Swapping side chains on a nanobody against a bacterial GNAT acetyltransferase

The target is a bacterial GNAT family N-acetyltransferase: MKHKGTVLLETDRLILRKFEYTDSIDMFKNWGSDDKVTKYLSWQTHRDIKDSEEILNLWISKYEDISDYNWVIELKDIKEAIGNISIVKLEDANEACEIGYCISSQYWNKGITTEAFKAIIKYLFEEVGMNRICAKHDIDNVASGKVMQKCGMTYEGTLREVQIRNNRYSSLAVYSILKREWKN

The starting nanobody, numbered sequentially along its chain: DVQLVESGGGLVNPGGSLRLSCAASGRSFRFYSHGWFRQAPGKEREFVVAIMALSNGPDAVSLEGRFTISRDNAKNTVYLQINSLRPEDTAVYYCASRLAGPFGQLDDEDDYEYWGQGTLVTVSS

Predicted starting complex, target first:
């Protein structure tokens, strides 16, 4: 396994690329300020474009690390950033990683997240040399589970009441795909 | 690169209160999620409380309401207020942080990138 970082990837509808500072406009407009998007995420909704500008400055600074994987999802048809997909946890000793993602609520249920995730899976298996890719979702976030299923991932189990959000216990479903299961 | 330094531990009587501090280095402090964990002698480390990036109040709590997290963005400091202390609260308390991302589990120690060295709290029996 050898880290190659956030390289440009292209699909039928998407460009997956490094963030640029000017993406803050689209981030704030399309997903960062939307409470529906942040409902299951580990950060509070952006209230001012300065929030989006500041986080992008931090994320862009991390690209100097070849082990940083954080793609903006650009939709070709409108030339706008509509979300991101990244490695949220690396386990180099085990050749494994966990993927997290979010996109604009306007583009849910259109196969866009699945299209992006499949491109990332291909890259991580073929170029980086991962053996295991996993993702987790709140069991109440059924749409996220369907993305994982459409990517050919295997359900491994549910971590029962593993976290507290908004004064409620929540459970996480775990999905994974192994290199030997991936068929192109 | 973020460094975290806890302070404020010590010996306290049962029923007392203690405030722990976690000083963070690095820029854009308010964009990090922070958690407090503790490890009693002979026990596994356990989650206490966490605060999300950009939030001013607790966003995950595993213990009773005796534990309160807060942050001071001007001082780059996270606080843990512990009230009604019991001998069972005797532990090393650790501060942890992680840069905001598209997903994270606030009560999972494996989600945190940076850790302090810990501060010992001893509650007399």
């Amino acid at each position: 396994m050898k880290h190659k970082g956030t390289v440009l990837l292209e699909t039928d509808r998407l460009i997956l690329r490094k963030f640029e500072y000017t993406d803050s406009i689209d981030m704030f407009k399309n997903w960062g300020s939307d409470d529906k998007v942040t409902k299951y995420l580990s950060w509070q909704t952006h209230r001012d474009i300065k929030d989006s500008e500041e986080i992008l400055n931090l994320w862009i600074s991390k690209y100097e690390d070849i082990s940083d994987y954080n793609w903006v999802i650009e939709l070709k048809d409108i030339k706008e950033a509509i979300g991101n997909i990244s490695i949220v946890k690396l386990e180099d000793a085990n050749e494994a990683c966990e993927i997290g993602y979010c996109i604009s609520s306007q583009y849910w249920n259109k196969g866009i997240t699945t299209e992006a995730f499949k491109a990332i899976i291909k890259y991580l298996f073929e170029e980086v040399g991962m053996n295991r890719i996993c993702a987790k979702h709140d069991i109440d976030n059924v749409a996220s589970g369907k993305v994982m299923q459409k990517c050919g991932m295997t359900y491994e189990g549910t971590l029962r009441e593993v976290q507290i959000r908004n004064n409620r216990y929540s459970s996480l479903a775990v999905y994974s795909i192994l290199k030997r299961e991936w068929k192109n | 690169d973020v460094q975290l330094v806890e302070s404020g531990g010590g010996l306290v009587n049962p029923g007392g209160s203690l405030r722990l501090s976690c000083a963070a280095s690095g820029r854009s402090f308010r964009f990090y999620s922070h958690g407090w964990f503790r490890q009693a002698p002979g026990k596994e480390r356990e989650f206490v409380v966490a605060i999300m990036a950009l939030s001013n109040g607790p966003d995950a709590v595993s213990l009773e309401g005796r534990f309160t997290i807060s942050r001071d963005n001007a001082k780059n400091t996270v606080y843990l207020q512990i009230n009604s202390l019991r001998p069972e609260d005797t532990a090393v308390y650790y501060c942890a942080s992680r840069l905001a991302g598209p997903f994270g589990q606030l009560d999972d120690e494996d989600d945190y990138e940076y850790w302090g060295q810990g501060t010992l709290v001893t509650v007399s029996s």

All structures here are modelled, so every binding effect is a prediction rather than a measurement.

Let's talk about Phe31Val, Met52His and Pro102Tyr, made together in the binder. They are predicted to hurt binding, so the starting design remains the running best. Phe31 in CDR1 normally lies against the target's Asp51, Glu54, Ile55 and Leu58, Met52 in CDR2 covers target residues Ser42 to Gln44, and Pro102 in CDR3 only grazes the surface. The variant has no reliable bound structure, and the blame can't be divided among its swaps.

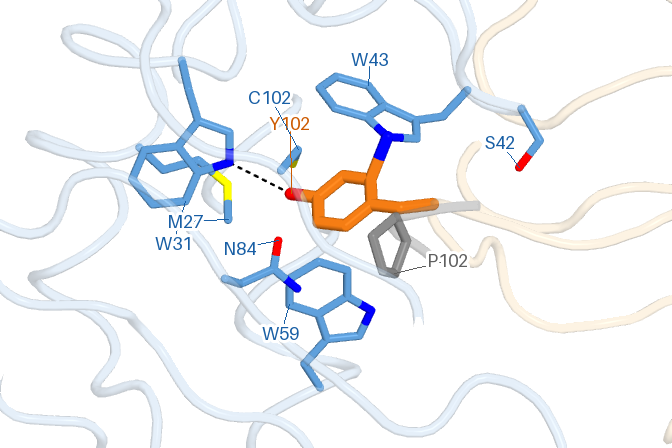
Pro102Tyr near the target's Trp43, Asn84 and Cys102, with the old side chain gray, the new one orange and target residues blue. In every panel, a dashed line is a polar contact in that particular model; the discussion ignores those that don't recur across predictions.

Next to the running best, the Ser55Ala variant is predicted to bind about equally well. This CDR2 position just brushes the target's Gln44 with either side chain, so the hydroxyl probably contributes little. The binder's Leu99 picks up a contact with the target's Trp59, but the swap isn't kept.

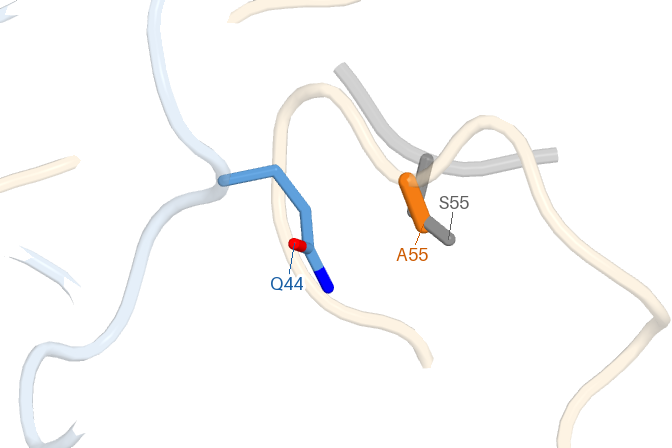
Ser55Ala beside the target's Gln44.

With Leu99Tyr, predicted affinity decreases. Leu99 in CDR3 rests on the target's helical residues Ile55, Leu58 and Lys62, a good match for an aliphatic side chain. Tyrosine yields no trustworthy pose, so I can only infer that its long, rigid ring fits poorly. Leucine stays.

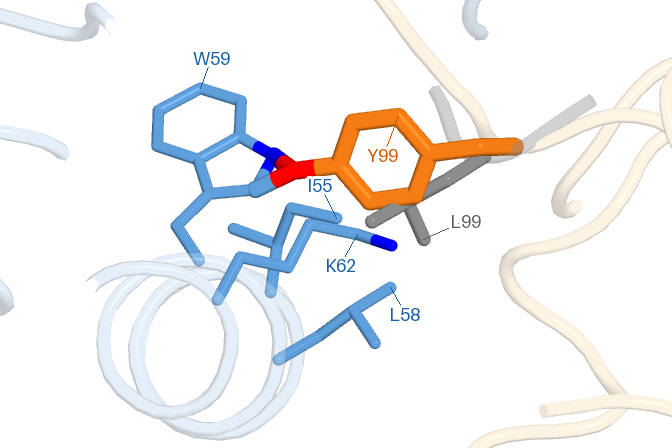
Leu99Tyr with the target's Ile55, Leu58, Trp59 and Lys62.

Now take Met52Arg with Gly104Ala. The pair is predicted to help binding and becomes the running best. Where methionine only packed against the target's Ser42 to Gln44 loop, arginine also hydrogen bonds to Gln44 and the Leu41 backbone, though it comes near the target's positive Arg165. In CDR3, Ala104 gives up glycine's backbone hydrogen bonds to the target's Ser42 and Arg165 and makes only light contact. Elsewhere, the binder's Ala53 gains packing on the target's Trp43, and framework Val61 on the target's Ile164. Arginine's reach and hydrogen bond donors plausibly suit this loop, but neither swap is tested alone.

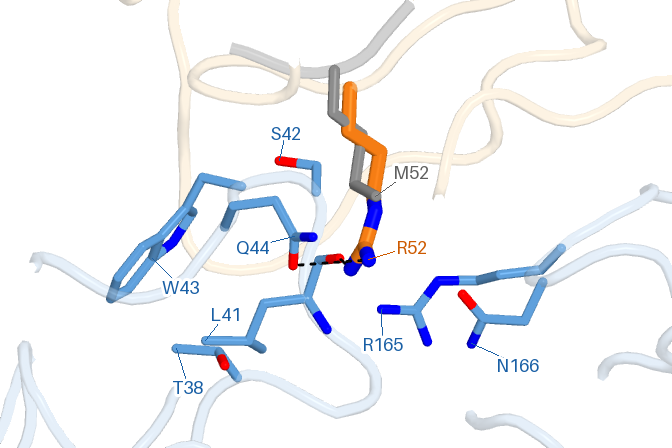
Met52Arg among the target's Leu41, Ser42, Gln44 and Arg165.

Compared with the running best, the Gly101Trp variant binds worse in the prediction. This CDR3 glycine hydrogen bonds through its backbone to the target's Ser42 and Trp43. Tryptophan keeps the first bond and reaches the target's Asn70, Ser86 and Val88, but loses the second. The binder's Ala53 and Pro102 also lose packing, which suggests that the bulk displaces its neighbours. Glycine stays.

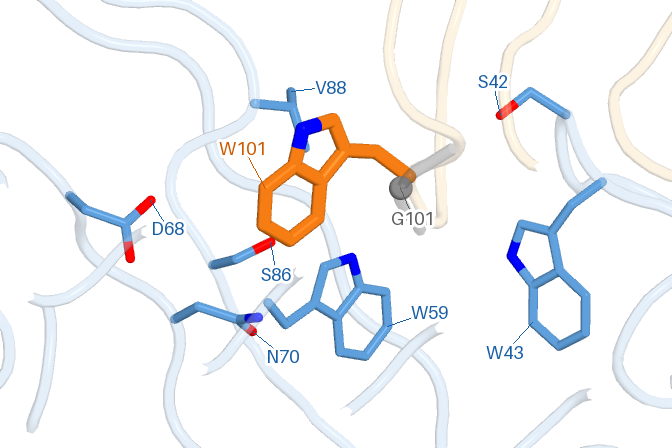
Gly101Trp with the target's Ser42, Trp43, Asn70, Ser86 and Val88.

In the event of Phe103Arg, affinity is expected to drop. The CDR3 phenylalanine lies on the target's Lys136 and Leu172. Arginine instead touches the target's Val88, hydrogen bonds to Ser42 and forms a salt bridge with Glu98, while bringing positive charge near Lys89 and Lys136. The binder's Asp111 also loses its salt bridge to the target's Lys89. A charged group seems a poor trade for the ring, and the swap is dropped.

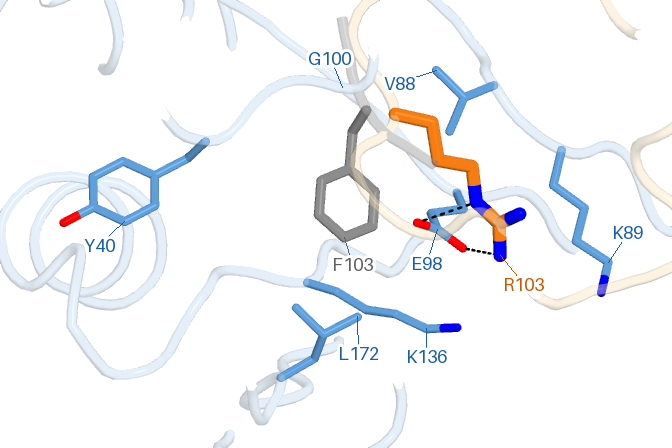
Phe103Arg near the target's Val88, Lys89, Glu98 and Lys136.

Let's look at Ser28Thr together with Phe103Arg. They are predicted to hurt binding, and neither is kept. In CDR1, threonine holds on to the target's Leu58 but loses serine's hydrogen bond to Glu54. Arg103 again pairs with the target's Glu98 between like charges. Since the arginine is unfavorable alone, this says little about threonine.

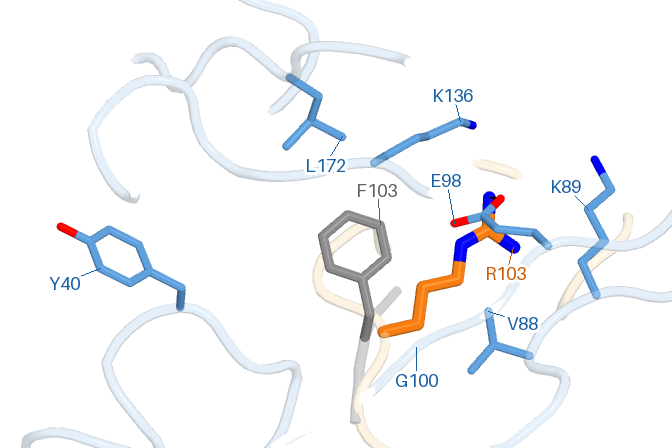
Phe103Arg with the target's Lys89, Glu98, Lys136 and Leu172.

Against the running best, the variant with Phe31Asp and Pro102Arg is predicted to bind far worse, and is discarded. No dependable pose emerges. Aspartate would put negative charge by the target's Asp51 and Glu54, while arginine would need room where Pro102 now nestles against the target's Val88, Gly100 and Tyr101. Either could be responsible.

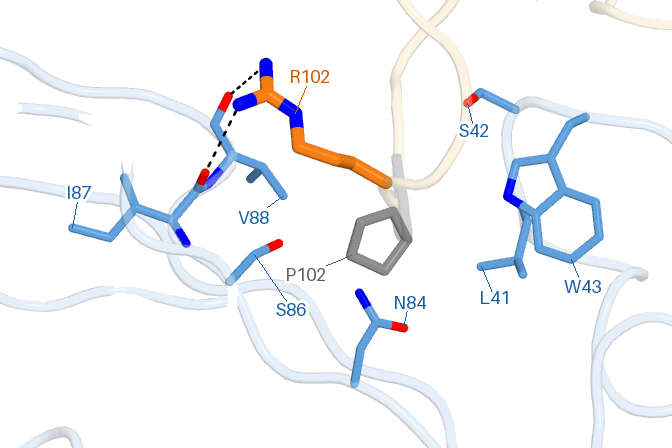
Pro102Arg near the target's Leu41, Trp43, Ser86 and Val88.

With Asp107Asn, affinity is expected to increase, making this the running best. Both side chains at this CDR3 position pack on the target's Gln163, but asparagine adds a hydrogen bond to the backbone of Val162. An amide can donate to a backbone carbonyl, which a charged carboxylate cannot, and that probably explains the gain.

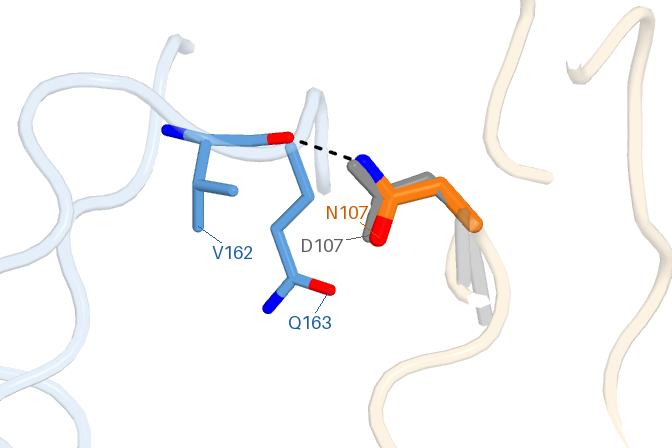
Asp107Asn beside the target's Val162 and Gln163.

Let's talk about Pro102Tyr on its own. It is predicted to hurt binding. Tyrosine keeps proline's contacts with the target's Val88, Gly100 and Tyr101, adds Leu41 and Cys102, and hydrogen bonds to the Tyr101 backbone. Those additions don't explain a decline. The binder's Phe103 does come off the target's Lys136, and losing proline may loosen the loop. Proline stays.

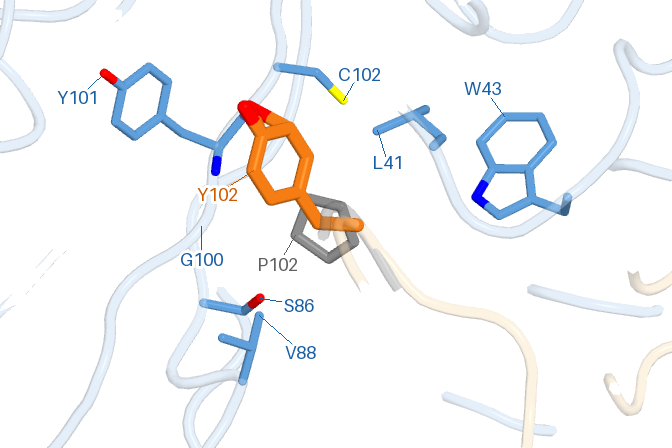
Pro102Tyr among the target's Leu41, Val88, Gly100, Tyr101 and Cys102.

Next to the running best, the variant with Arg52His, Leu54Thr and Asn107Leu has weaker predicted binding. Histidine trades contact with the target's Gln44 for Arg165, while Thr54 in CDR2 spreads across the target's Ser42 to Gln44. Leucine touches the target's Val162 but cannot make asparagine's side-chain hydrogen bond. The binder's Ser33 also loses its bond to the target's Ser42 backbone. The lost bonds may matter, but no swap is isolated, and none is kept.

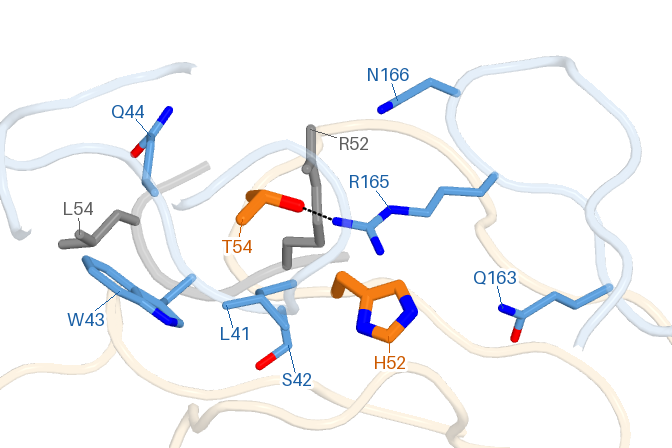
Arg52His and Leu54Thr near the target's Ser42, Trp43, Gln44 and Arg165.

If Ser28Val, Arg98Phe and Ala100Ile go in together, predicted affinity falls sharply. Valine loses the hydrogen bond to the target's Glu54. In CDR3, Phe98 lands on the target's Ser42, where arginine only skimmed Val88, and Ile100 adds the target's Ile55 to alanine's contacts with Trp43 and Trp59. Meanwhile the binder's Ala53 and Phe103 lose packing. Crowding is possible, though the contacts don't account for so large a drop. All three are dropped.

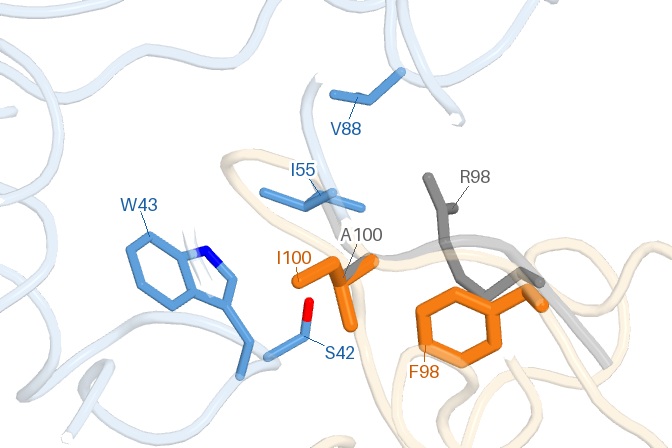
Ala100Ile and Arg98Phe with the target's Ser42, Trp43, Ile55 and Val88.

Consider Phe31Arg alone. It is predicted to hurt binding badly, leaving no credible pose. The target's Asp51 and Glu54 might look inviting, but they already pair with the binder's Arg30, and position 31 also covers the target's Ile55 and Leu58. A long, charged side chain probably suits that mixed surface poorly. The running best stands.

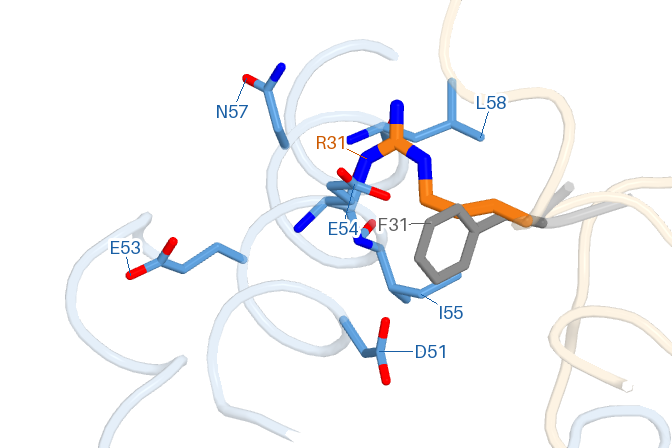
Phe31Arg near the target's Asp51, Glu54, Ile55 and Leu58.

Relative to the running best, the variant with Phe103Arg and Gln105Arg is predicted to bind worse. Arg103 again leaves the target's Lys136 and Leu172 for Ser42 and Val88. Further along CDR3, Gln105 had hydrogen bonded to the target's Lys136, and arginine replaces that bond with a nearby like charge. That looks unfavorable, although Phe103Arg could explain the result alone. Neither is kept.

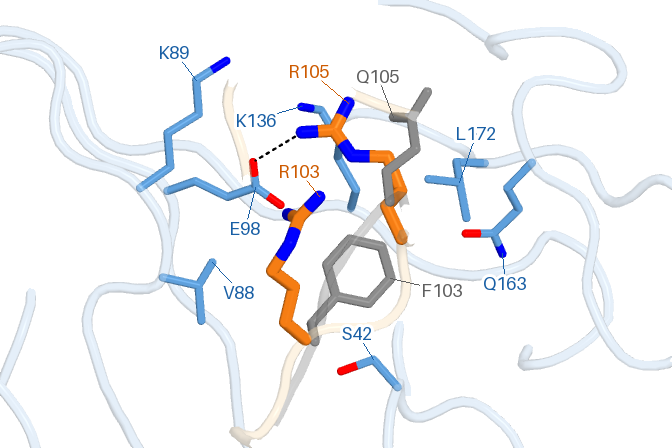
Phe103Arg and Gln105Arg with the target's Val88, Lys136, Gln163 and Leu172.

In the event of Arg30Lys, Ala100Gly and Pro102Ile, affinity is expected to decrease. Lysine preserves the CDR1 salt bridges to the target's Asp51 and Glu54. Glycine loses alanine's packing on the target's Trp43 and its backbone bond to Trp59, while Ile102 leaves the target's Val88 and reaches Leu41, Asn84 and Ile85. A less well seated CDR3 is a plausible cause, but the effects can't be separated. The set is dropped.

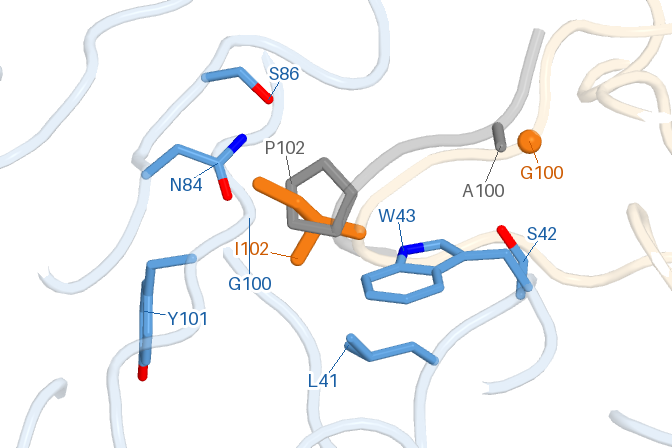
Pro102Ile and Ala100Gly near the target's Leu41, Trp43, Asn84 and Tyr101.

Let's talk about Phe31Asn, Ser33Thr and Asp110Glu. Together they are predicted to help binding, and they become the running best. Asn31 still packs on the target's Ile55 and Leu58 and now hydrogen bonds to Glu54, which the binder's Ser28 lets go. Thr33 in CDR1 retains the bond to the target's Ser42 backbone. In CDR3, the longer Glu110 turns simple contact with the target's Lys89 into a salt bridge. The binder's Arg52 and Phe103 also gain bonds to the backbone of the target's Trp43 and Ser42, respectively. The credit belongs to the group.

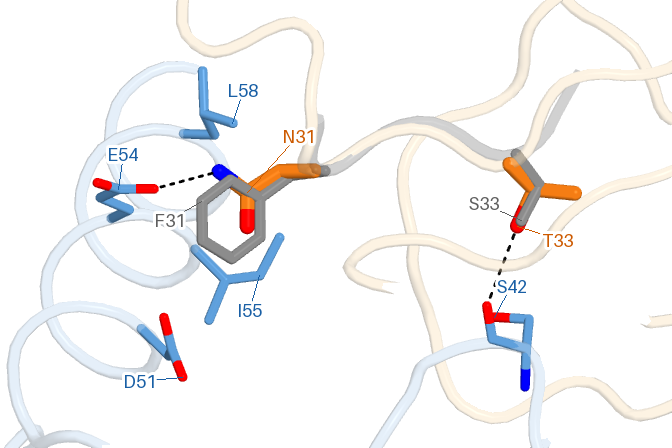
Phe31Asn and Ser33Thr with the target's Ser42, Glu54, Ile55 and Leu58.

Next to this running best, the Phe103Arg variant is predicted to bind far worse. Phenylalanine now packs on the target's Ser42 and Val88. Arginine keeps the Val88 contact and the backbone bond to Ser42, and bridges to the target's Glu98, but sits near Lys89 and Lys136 again. As before, a cation seems ill suited to this partly hydrophobic, lysine-flanked spot. Phenylalanine stays.

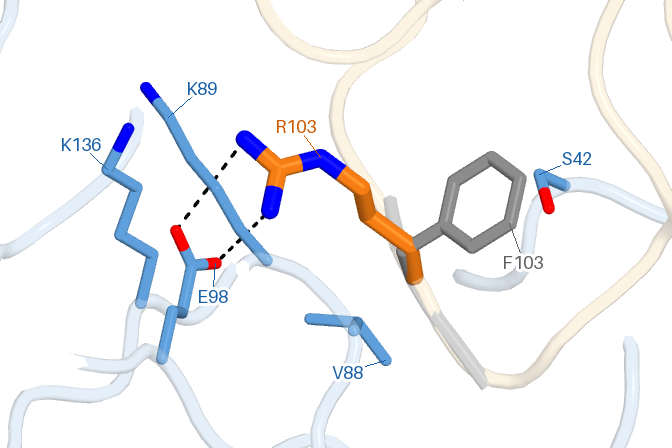
Phe103Arg among the target's Ser42, Val88, Lys89, Glu98 and Lys136.

The best design overall carries Met52Arg, Gly104Ala, Asp107Asn, Phe31Asn, Ser33Thr and Asp110Glu. It is predicted to bind far better than the start, with a confidently modelled interface.

Its sequence is: DVQLVESGGGLVNPGGSLRLSCAASGRSFRNYTHGWFRQAPGKEREFVVAIRALSNGPDAVSLEGRFTISRDNAKNTVYLQINSLRPEDTAVYYCASRLAGPFAQLNDEEDYEYWGQGTLVTVSS

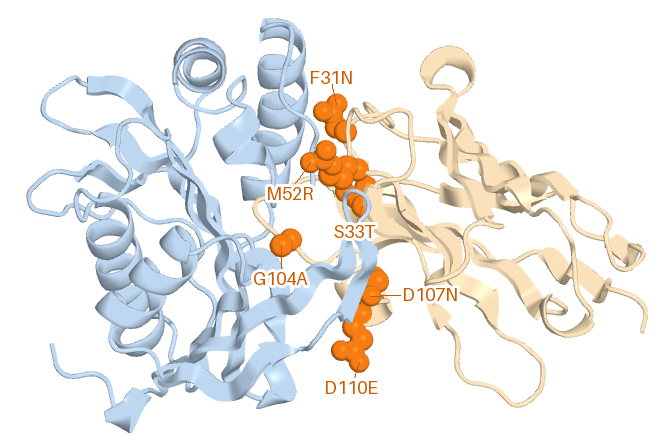
The final complex, with the target pale blue, the binder pale orange and side chains changed from the start as orange spheres.

So what does this target want? The predictions favor hydrogen bonds to its Leu41 to Gln44 loop, supplied by the binder's Thr33, Arg52 and the backbones of Ala53, Gly101 and Phe103. Along the target's Asp51 to Lys62 stretch, they favor a positive residue at binder position 30, an uncharged one such as asparagine at 31, leucine at 99 and glutamate at 113. The binder's acidic Asp108, Glu110 and Asp111 complement the target's Lys89, and neutral amides at binder positions 105 and 107 bond to the target's Lys136 and Val162 backbone.

In the middle of CDR3, the predictions favor keeping the compact Ala100, Gly101 and Pro102, followed by Phe103. They disfavor large aromatics at binder positions 99, 101 and 102, and arginine at 31 or 103, even with an acidic target residue within reach. Preferences seen only in combined swaps are less certain than those tested alone.